Seminar notes: an antibody against a NifB/NifX family protein

Our target was a NifB/NifX family molybdenum-iron cluster-binding protein from Desulfobacterales; the sequence may be just one domain of it. The binder was an antibody Fv, a heavy-chain and a light-chain variable domain. Nothing here was tested at the bench: the structures, and every effect on binding, are a model's predictions. Residues are numbered straight along each chain.

Target sequence: MRVAVAVWKDRISPVFDVSRDILVLDIENGIITGKHGERFASDNSAHKLTRLAELRVQKLICGAISQPLADMLTSNGIKTLSFIAGGIEEVIAAYLAGNLPNPALSMPGCCSRRRRSRREVGLGRYRKNTWDTGETTNQKDK

Starting design: VH: QVQLVQSGAEVAKPGTSVKLSCKASGYISKEDFIQWVKQRPGQGLEWIGTIVPYFDITGYAQKFQGKATLTADKSSKTVYMHLSSLASEDSAVYYCARPADVFFFYFLYWGQGTSVTVSS VL: DIVMTQSHLSMSTSLGDPVSITCKASQDVGNLLAWYQQKPGQSPRRLIYSTNIRDIGVPDRFTGSGAGTDFTFTISSVQAEDLAVYYCQQINGGSITFGGGTKLEIK

The predicted pose of the binder on its target:
């Protein structure tokens, strides 16, 4: 299995849309069998998708990500673990242990689910994810 | 060198809404996060939420979901917080803040604060 | 959410004396803790981050220590301009929470 991790120095990069550096991991039976760094030539979303596909990346671990880019990755078969925060080694260790996503390694205000499996009926409140991708602003950059 | 300049004091009636602004005087990068914090008189600090202004990516403390809405105009380097359905507990000083590069959720640069008073 | 408890709402001290302000987290936050100073009528100012690293321009009399759940902020020799409320802040566990604040008064 091949996993990419968006990195900034020794931490998860905060915004994938402008992240240039990734760490590519080859993982077999819960063990890292290879790793190497790659760098995107630009922030262009189509370029980043093409490079991830060429690298045969199956899963991306990243920080914040815009909805258009997240949709593009999903539509092309790249699974994402997004809104992750922490040091690279801590995040990778948690991933290998099957302990990601994890509230301790999530960006503040990240609630894993937009729609909760339990509905609060009557006077209860419907809870939503606290992170939103901001599609409207990206479309208005003219 | 980075300054955050917030809009002026607001006086509002219960049940109405208010929109606060926070303008950066320096360069805002695509990775910048702008934070919002509430401080009631004689109370501590409460984190409201965060926005990545360039991409309009937002996250909120659960307590403030549905109360606060963060938006941005990246061309004017301005972030907005809309507070809905105002009540007496919304009377507070509201700060915007920006973290340092390395630890994105520590609040290094603070705006001067905007006082909101909700009175009937 | 991680609750940050500052057990003293206020403390009185004399000029030149040391003072220590404590902060306790309900869960282990590692070293991901900051200290803020808020003088009357002003915005908060970050003094210390990552438990014990002073920001540029913060005097040597301000120090931080601790790990995990127990943290201490110390002023080695209190000066008149140190009259303020001091807050701790954690950023671990997918949340941002502050302590309730400790007001330092100069007697």
């Amino acid at each position: 299995m091949r996993v990419a991790v968006a990195v900034w120095k020794d931490r998860i990069s905060p915004v994938f849309d402008v992240s240039r550096d990734i760490l590519v991991l080859d993982i077999e039976n819960g063990i890292i069998t290879g790793k190497h760094g790659e760098r995107f030539a630009s922030d262009n979303s189509a370029h980043k998708l093409t490079r991830l596909a060429e690298l045969r990346v199956q899963k991306l671990i990243c920080g914040a990500i815009s909805q258009p880019l997240a949709d593009m990755l999903t539509s092309n078969g790249i699974k994402t673990l997004s809104f992750i925060a922490g040091g690279i080694e801590e995040v990778i260790a948690a991933y290998l242990a099957g302990n990601l996503p994890n509230p301790a390694l999530s960006m503040p205000g990240c609630c894993s689910r937009r729609r909760r499996s339990r509905r609060e009926v009557g006077l209860g409140r419907y809870r939503k994810n606290t992170w939103d991708t901001g599609e409207t602003t990206n479309q208005k950059d003219k | 060198q980075v300054q955050l300049v917030q809009s002026g004091a607001e006086v509002a009636k219960p049940g109405t809404s208010v929109k606060l602004s926070c303008k950066a005087s320096g360069y805002i990068s695509k990775e910048d996060f702008i934070q919002w914090v509430k401080q009631r008189p004689g109370q501590g600090l409460e984190w409201i939420g965060t926005i990545v202004p360039y991409f309009d990516i937002t996250g909120y403390a659960q307590k403030f979901q549905g109360k606060a809405t963060l938006t941005a105009d990246k061309s004017s380097k301005t972030v907005y917080m809309h507070l809905s359905s105002l009540a007496s507990e919304d009377s507070a000083v509201y700060y915007c803040a920006r973290p340092a590069d390395v630890f994105f959720f520590y609040f290094l640069y603070w705006g001067q604060g905007t006082s909101v008073t909700v009175s009937s | 959410d991680i609750v940050m408890t500052q057990s003293h709402l206020s403390m009185s001290t004399s000029l030149g004396d040391p003072v220590s302000i404590t902060c306790k987290a309900s869960q282990d936050v590692g070293n991901l803790l900051a200290w803020y100073q808020q003088k009357p009528g002003q915005s908060p100012r970050r003094l210390i981050y990552s438990t014990n690293i002073r920001d540029i321009g913060v005097p040597d009399r301000f120090t931080g220590s601790g790990a995990g759940t127990d943290f201490t902020f110390t002023i080695s020799s209190v000066q008149a301009e140190d009259l303020a409320v001091y807050y701790c802040q954690q950023i671990n566990g997918g949340s941002i929470t502050f302590g309730g604040g400790t007001k330092l008064e100069i007697k």

Let me begin with how the starting design sat in its predicted complex. The heavy chain did most of the work. In CDR-H1, K30 and E31 lay against target V18, and F33 against target P14, V15 and M107. In CDR-H2, V52 and F55 covered target V15, with F55 also reaching D17 and V18, while I57 sat among target A64, I65, S66 and F83. In CDR-H3, F103 touched target R11, F104 touched P14, and F105 met M107 and P108. Framework W47 rested on target P108 and G109. The light chain added I96 against P108, and G94, whose backbone hydrogen-bonded to the backbones of P103 and G109.

Each candidate was built on the best design so far, which I'll call the parent.

1. Candidate 1 combined heavy-chain G59T, in CDR-H2, with light-chain G93W and G94L, in CDR-L3. In the G59T + G93W + G94L variant, the binder's hold on the target was predicted to be much weaker. In the parent, G59 had no steady contact, G93 only brushed target P103 and A104, and G94 made its backbone bonds to P103 and G109. With the mutations, the model could not settle on a placement, so no new contacts can be trusted. Perhaps the added bulk was hard to fit, but the three changes can't be separated. The parent stayed.

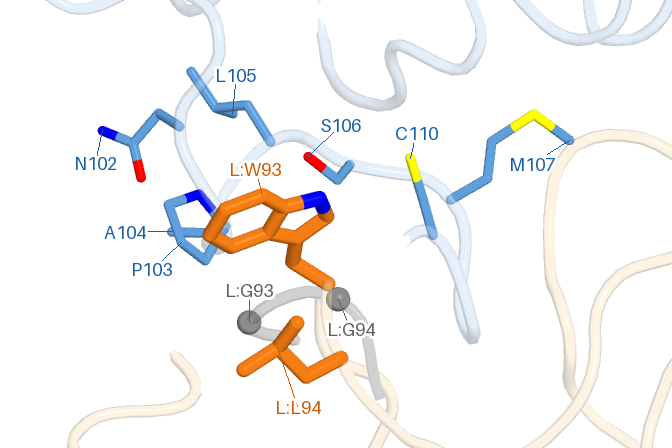
Light-chain G93W and G94L, new side chains in orange and old in gray, laid onto the earlier design's pose near target residues P103, A104 and S106 in blue. Dashes in these pictures mark polar contacts in a single prediction; the text follows the consensus of the predictions, so the two can differ.

2. Candidate 2 combined heavy-chain F55Q, in CDR-H2, and F105E, in CDR-H3, with light-chain G94W, in CDR-L3. For the F55Q + F105E + G94W variant, we'd expect binding to be far weaker than the parent's. F55 had covered target V15, D17 and V18, F105 had sat on M107 and P108, and G94 had held P103 and G109 through its backbone. Again the model found no dependable placement. Two greasy aromatic rings had given way to polar or charged groups, which may have cost contact, though the tryptophan could share the blame. The parent stayed.

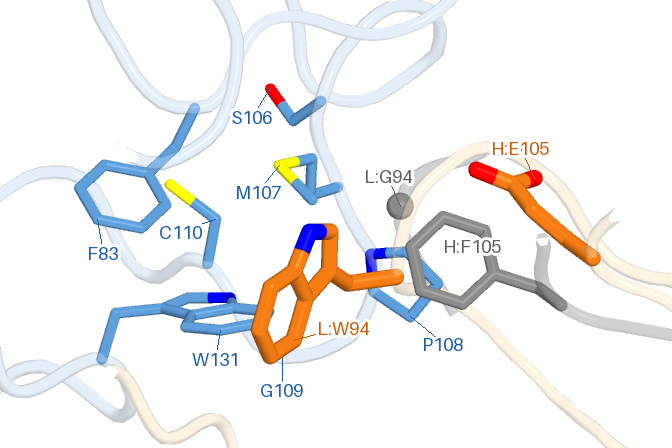
Light-chain G94W and heavy-chain F105E laid onto the earlier design's pose, with target residues M107, P108 and G109 among those drawn.

3. Candidate 3 combined heavy-chain D56G, in CDR-H2, and F103H, in CDR-H3, with light-chain N92R, in CDR-L3. The way I see it, D56G + F103H + N92R was a predicted gain for binding. D56 had made only slight contact with target T137, and G56 made none that lasted. H103 touched target R11 more lightly than F103 had. R92, by contrast, formed a salt bridge with target E90 and lay against A104, where N92 had hardly reached. That new charge pairing may have helped, but the whole pose also shifted and the mutations came together. This design became the parent.

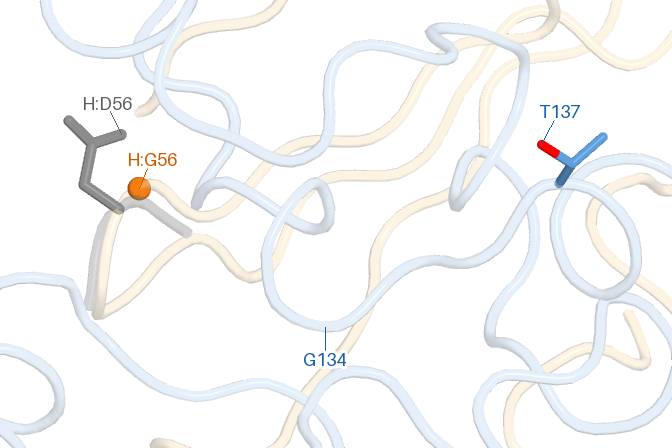
Heavy-chain D56G, with target residues G134 and T137.

4. Candidate 4 combined heavy-chain F55L, in CDR-H2, and F104W, in CDR-H3, with light-chain R92I, in CDR-L3. F55L + F104W + R92I left the binder's predicted hold on the target, versus the parent, looser. L55 kept target V15 and D17 but lost V18 and S66. W104 kept P14, gave up W8, and picked up A85 and M107. I92 still touched A104 but, having no charge, could not keep the salt bridge with E90. That loss may have mattered, though nothing here isolates it; nearby, I57 also lost I65 and S66. The parent stayed.

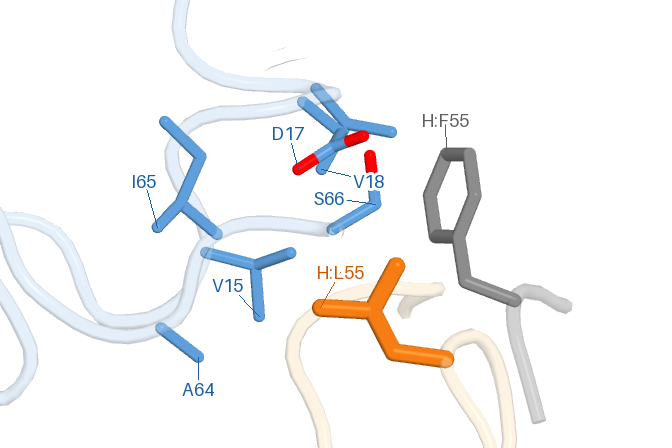
Heavy-chain F55L, with target residues V15, D17, V18 and S66 among those drawn.

5. Candidate 5 carried one mutation, heavy-chain G59E in CDR-H2. For the G59E variant, the predicted strength of binding shrank. G59 had barely met target W131; E59 lay against F83 and G109. The pose shifted, with H103 gaining W8 and P14 while F104 lost P14. Counting contacts would not have foretold a loss. One possibility is that a side chain of any size was awkward where glycine had none. The parent stayed.

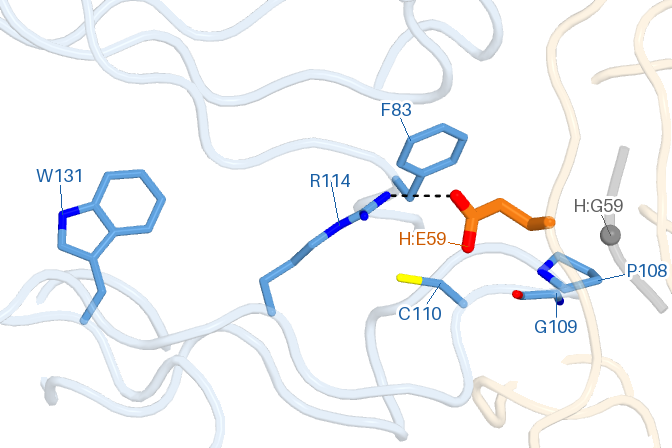
Heavy-chain G59E, with target residues F83, G109 and W131 among those drawn.

6. Candidate 6 tried the same CDR-H2 position again, with heavy-chain G59H. In the G59H variant, the binder's hold on the target was predicted to be much weaker. Glycine's slight touch on target W131 gave way to a complex the model could not place with any assurance. Histidine differs from glutamate in charge but shares its bulk, which fits the idea that this spot had little room to spare. The parent stayed.

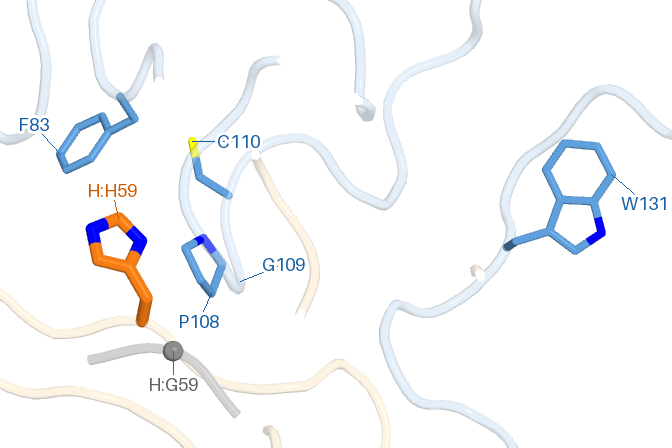
Heavy-chain G59H, with target residues F83, P108, G109 and W131 among those drawn.

7. Candidate 7 carried heavy-chain H103K, in CDR-H3. For the H103K variant, we'd expect binding to be weaker than the parent's. H103 had only grazed target R11, whereas K103 lay along both W8 and R11. Next door, F104 moved from P14 to R11. More contact, then, but a poorer prediction: lysine and arginine are both positively charged, and that repulsion may have offset what was gained. The parent stayed.

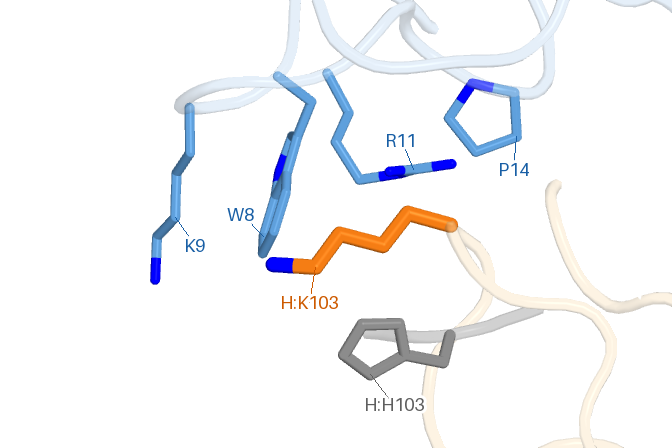
Heavy-chain H103K, with the old binder laid onto the new pose beside target residues W8, R11 and P14.

8. Candidate 8 carried heavy-chain V102P, also in CDR-H3. The way I see it, V102P was a predicted gain for binding. V102 had made light contact with target W8 and R11; P102 made light contact with P14 instead. The larger changes were around it. The pose shifted, H103 now sat on W8 and P14, and heavy-chain Q62 hydrogen-bonded to S112, while F104 lost P14 and F105 lost M107. Proline is stiffer than valine, so it may have steadied the loop. This design became the parent.

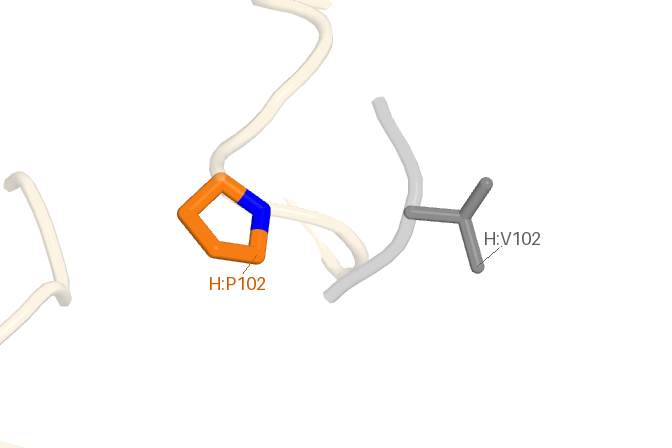
Heavy-chain V102P, with the old binder laid onto the new pose; no target residue is close enough to be drawn.

9. Candidate 9 carried light-chain L32R, in CDR-L1. L32R left the binder's predicted hold on the target, versus the parent, looser. L32 had made only a faint contact with target R11. R32 formed a salt bridge with E90, and its side chain hydrogen-bonded to the backbone of A104, which sounds attractive. But it also put a positive charge close to R11, and that repulsion may have outweighed the new bonds. The parent stayed.

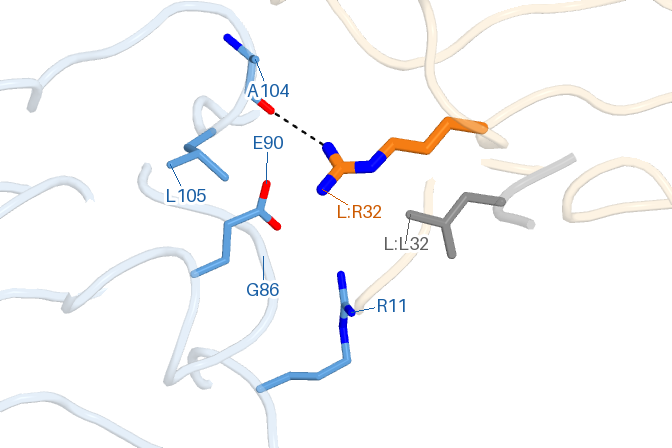
Light-chain L32R, with target residues R11, E90 and A104 among those drawn.

10. Candidate 10 carried heavy-chain I57N, in CDR-H2. For the I57N variant, the predicted strength of binding shrank sharply. I57 had nestled among target A64, I65, S66, F83, W131 and T133. N57 kept F83 and W131, and its side chain hydrogen-bonded to the backbone of I65, but the rest of that packing went. Q62 also lost its bond to S112. A small polar group probably could not repay the greasy contact isoleucine had provided. The parent stayed.

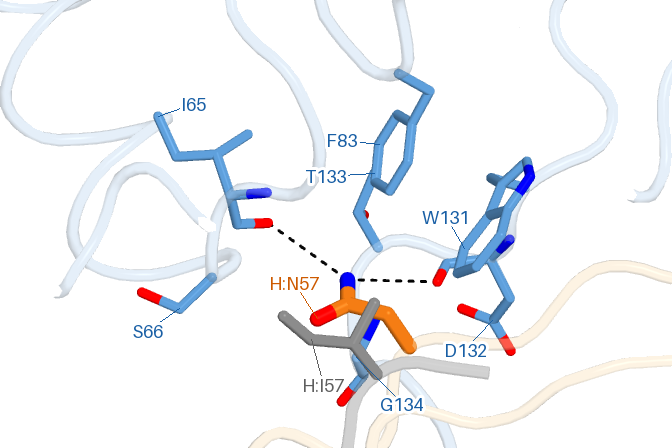
Heavy-chain I57N, with target residues I65, F83, W131 and T133 among those drawn.

11. Candidate 11 carried heavy-chain F55Y, in CDR-H2. In the F55Y variant, the binder's hold on the target was predicted to be about unchanged. Y55 covered the same target residues as F55: V15, D17, V18 and S66. The aromatic ring was kept, and the added hydroxyl brought no new contact, which may be why little moved. The parent stayed.

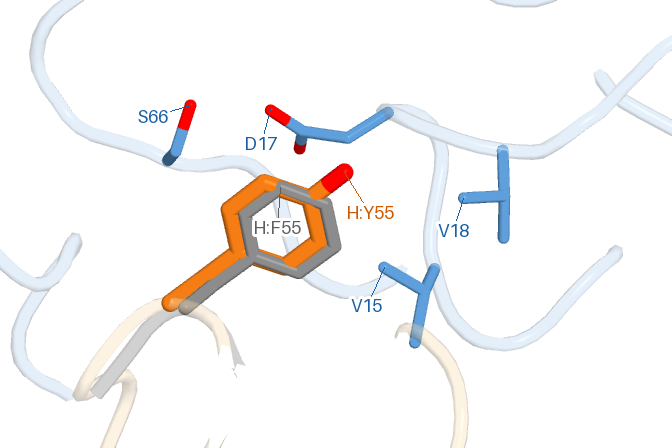
Heavy-chain F55Y, with target residues V15, D17, V18 and S66.

12. Candidate 12 returned to CDR-L1 with light-chain L32P. For the L32P variant, we'd expect binding to be weaker than the parent's. L32's faint touch on target R11 disappeared, and P32 found nothing steady to replace it. So small a contact hardly explains the loss; I'd leave the cause open. The parent stayed.

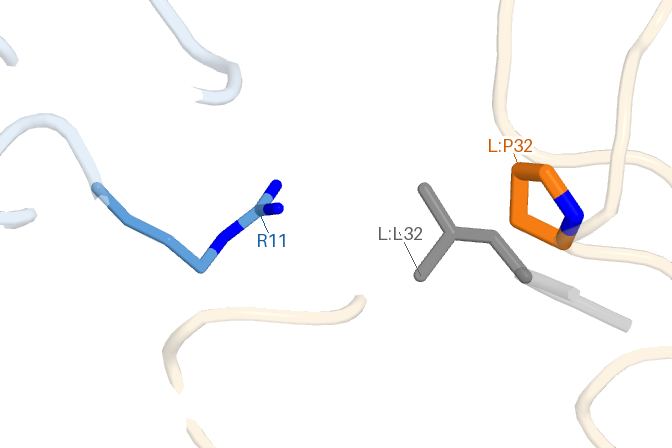
Light-chain L32P, with target residue R11.

13. Candidate 13 combined heavy-chain I57Y, in CDR-H2, with P102K and H103T, both in CDR-H3. The way I see it, I57Y + P102K + H103T was a large predicted loss for binding. I57 had filled its pocket around target I65, F83 and W131, P102 had lightly met P14, and H103 had rested on W8 and P14. Afterwards the model gave no placement worth reading. Tyrosine's extra size may have been hard to house, but the loop changed too, so no single mutation can be blamed. The parent stayed.

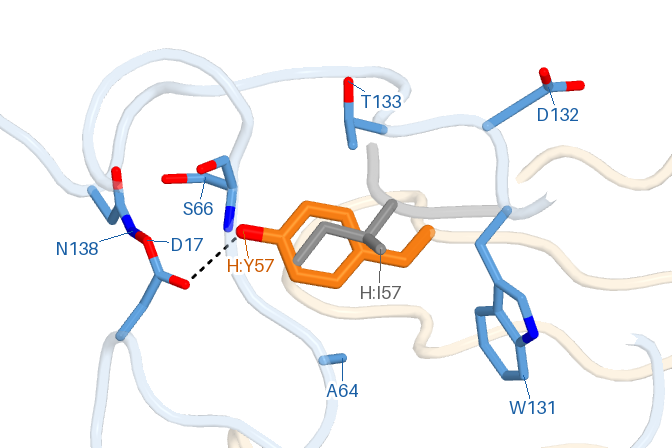
Heavy-chain I57Y, with target residues A64, S66, W131 and T133 among those drawn.

14. Candidate 14 carried light-chain G94S, in CDR-L3. G94S left the binder's predicted hold on the target, versus the parent, tighter. G94 had kept a backbone-to-backbone bond with target P103; S94 had such bonds with P103, S106 and G109, and also lay against P103. In CDR-H3, P102 now met W8 and P14, and the side chain of H103 hydrogen-bonded to the backbone of W8. Serine is small, so it may have added contact without crowding the backbone. This design became the parent.

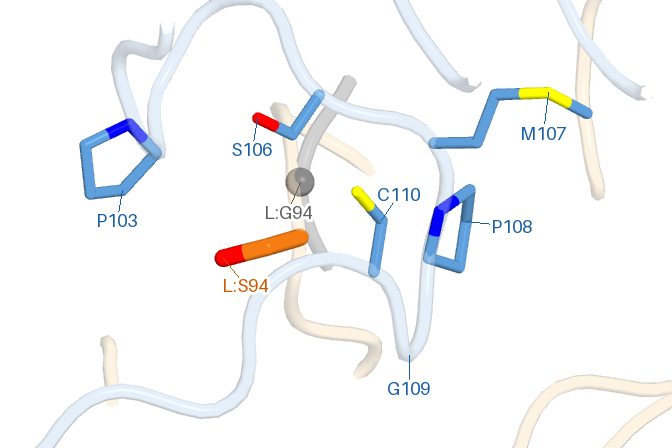
Light-chain G94S, with target residues P103, S106 and G109 among those drawn.

That last design was the overall best, predicted to bind far more strongly than the start. It carried heavy-chain D56G, V102P and F103H, and light-chain N92R and G94S.

Final design: VH: QVQLVQSGAEVAKPGTSVKLSCKASGYISKEDFIQWVKQRPGQGLEWIGTIVPYFGITGYAQKFQGKATLTADKSSKTVYMHLSSLASEDSAVYYCARPADPHFFYFLYWGQGTSVTVSS VL: DIVMTQSHLSMSTSLGDPVSITCKASQDVGNLLAWYQQKPGQSPRRLIYSTNIRDIGVPDRFTGSGAGTDFTFTISSVQAEDLAVYYCQQIRGSSITFGGGTKLEIK

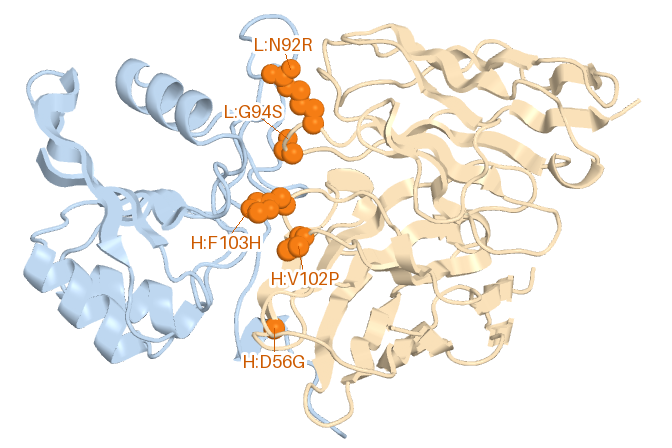
The whole final complex, target in pale blue and binder in pale orange, with the side chains that differ from the start as orange spheres.

So what did this target want from a binder? The predictions favored a greasy heavy-chain core. Position 57 wanted isoleucine, set among target I65, F83 and W131; asparagine alone cost a great deal, and tyrosine failed in company. Position 55 accepted phenylalanine or tyrosine equally, while leucine and glutamine appeared only in losing combinations. Heavy-chain F33, W47 and V52 also lined the interface, but were never varied.

Position 59 was best left as glycine, since glutamate and histidine each hurt on their own. In CDR-H3, proline at 102 beat valine, and histidine at 103 beat lysine, which suggests avoiding extra positive charge near target R11. Phenylalanines 104 and 105 stayed throughout, though their replacements were only tried alongside other mutations.

On the light chain, the predictions favored serine at 94, with its backbone bonded to target P103, S106 and G109; leucine and tryptophan there came only in failed combinations. Arginine at 92 paired with target E90, arriving in a gain and leaving in a loss, but never alone. Leucine at 32 was better kept than swapped for arginine or proline. The broad advice is to keep the greasy surface covered, place positive charge by E90 rather than R11, and avoid bulk where glycine sits at heavy-chain 59.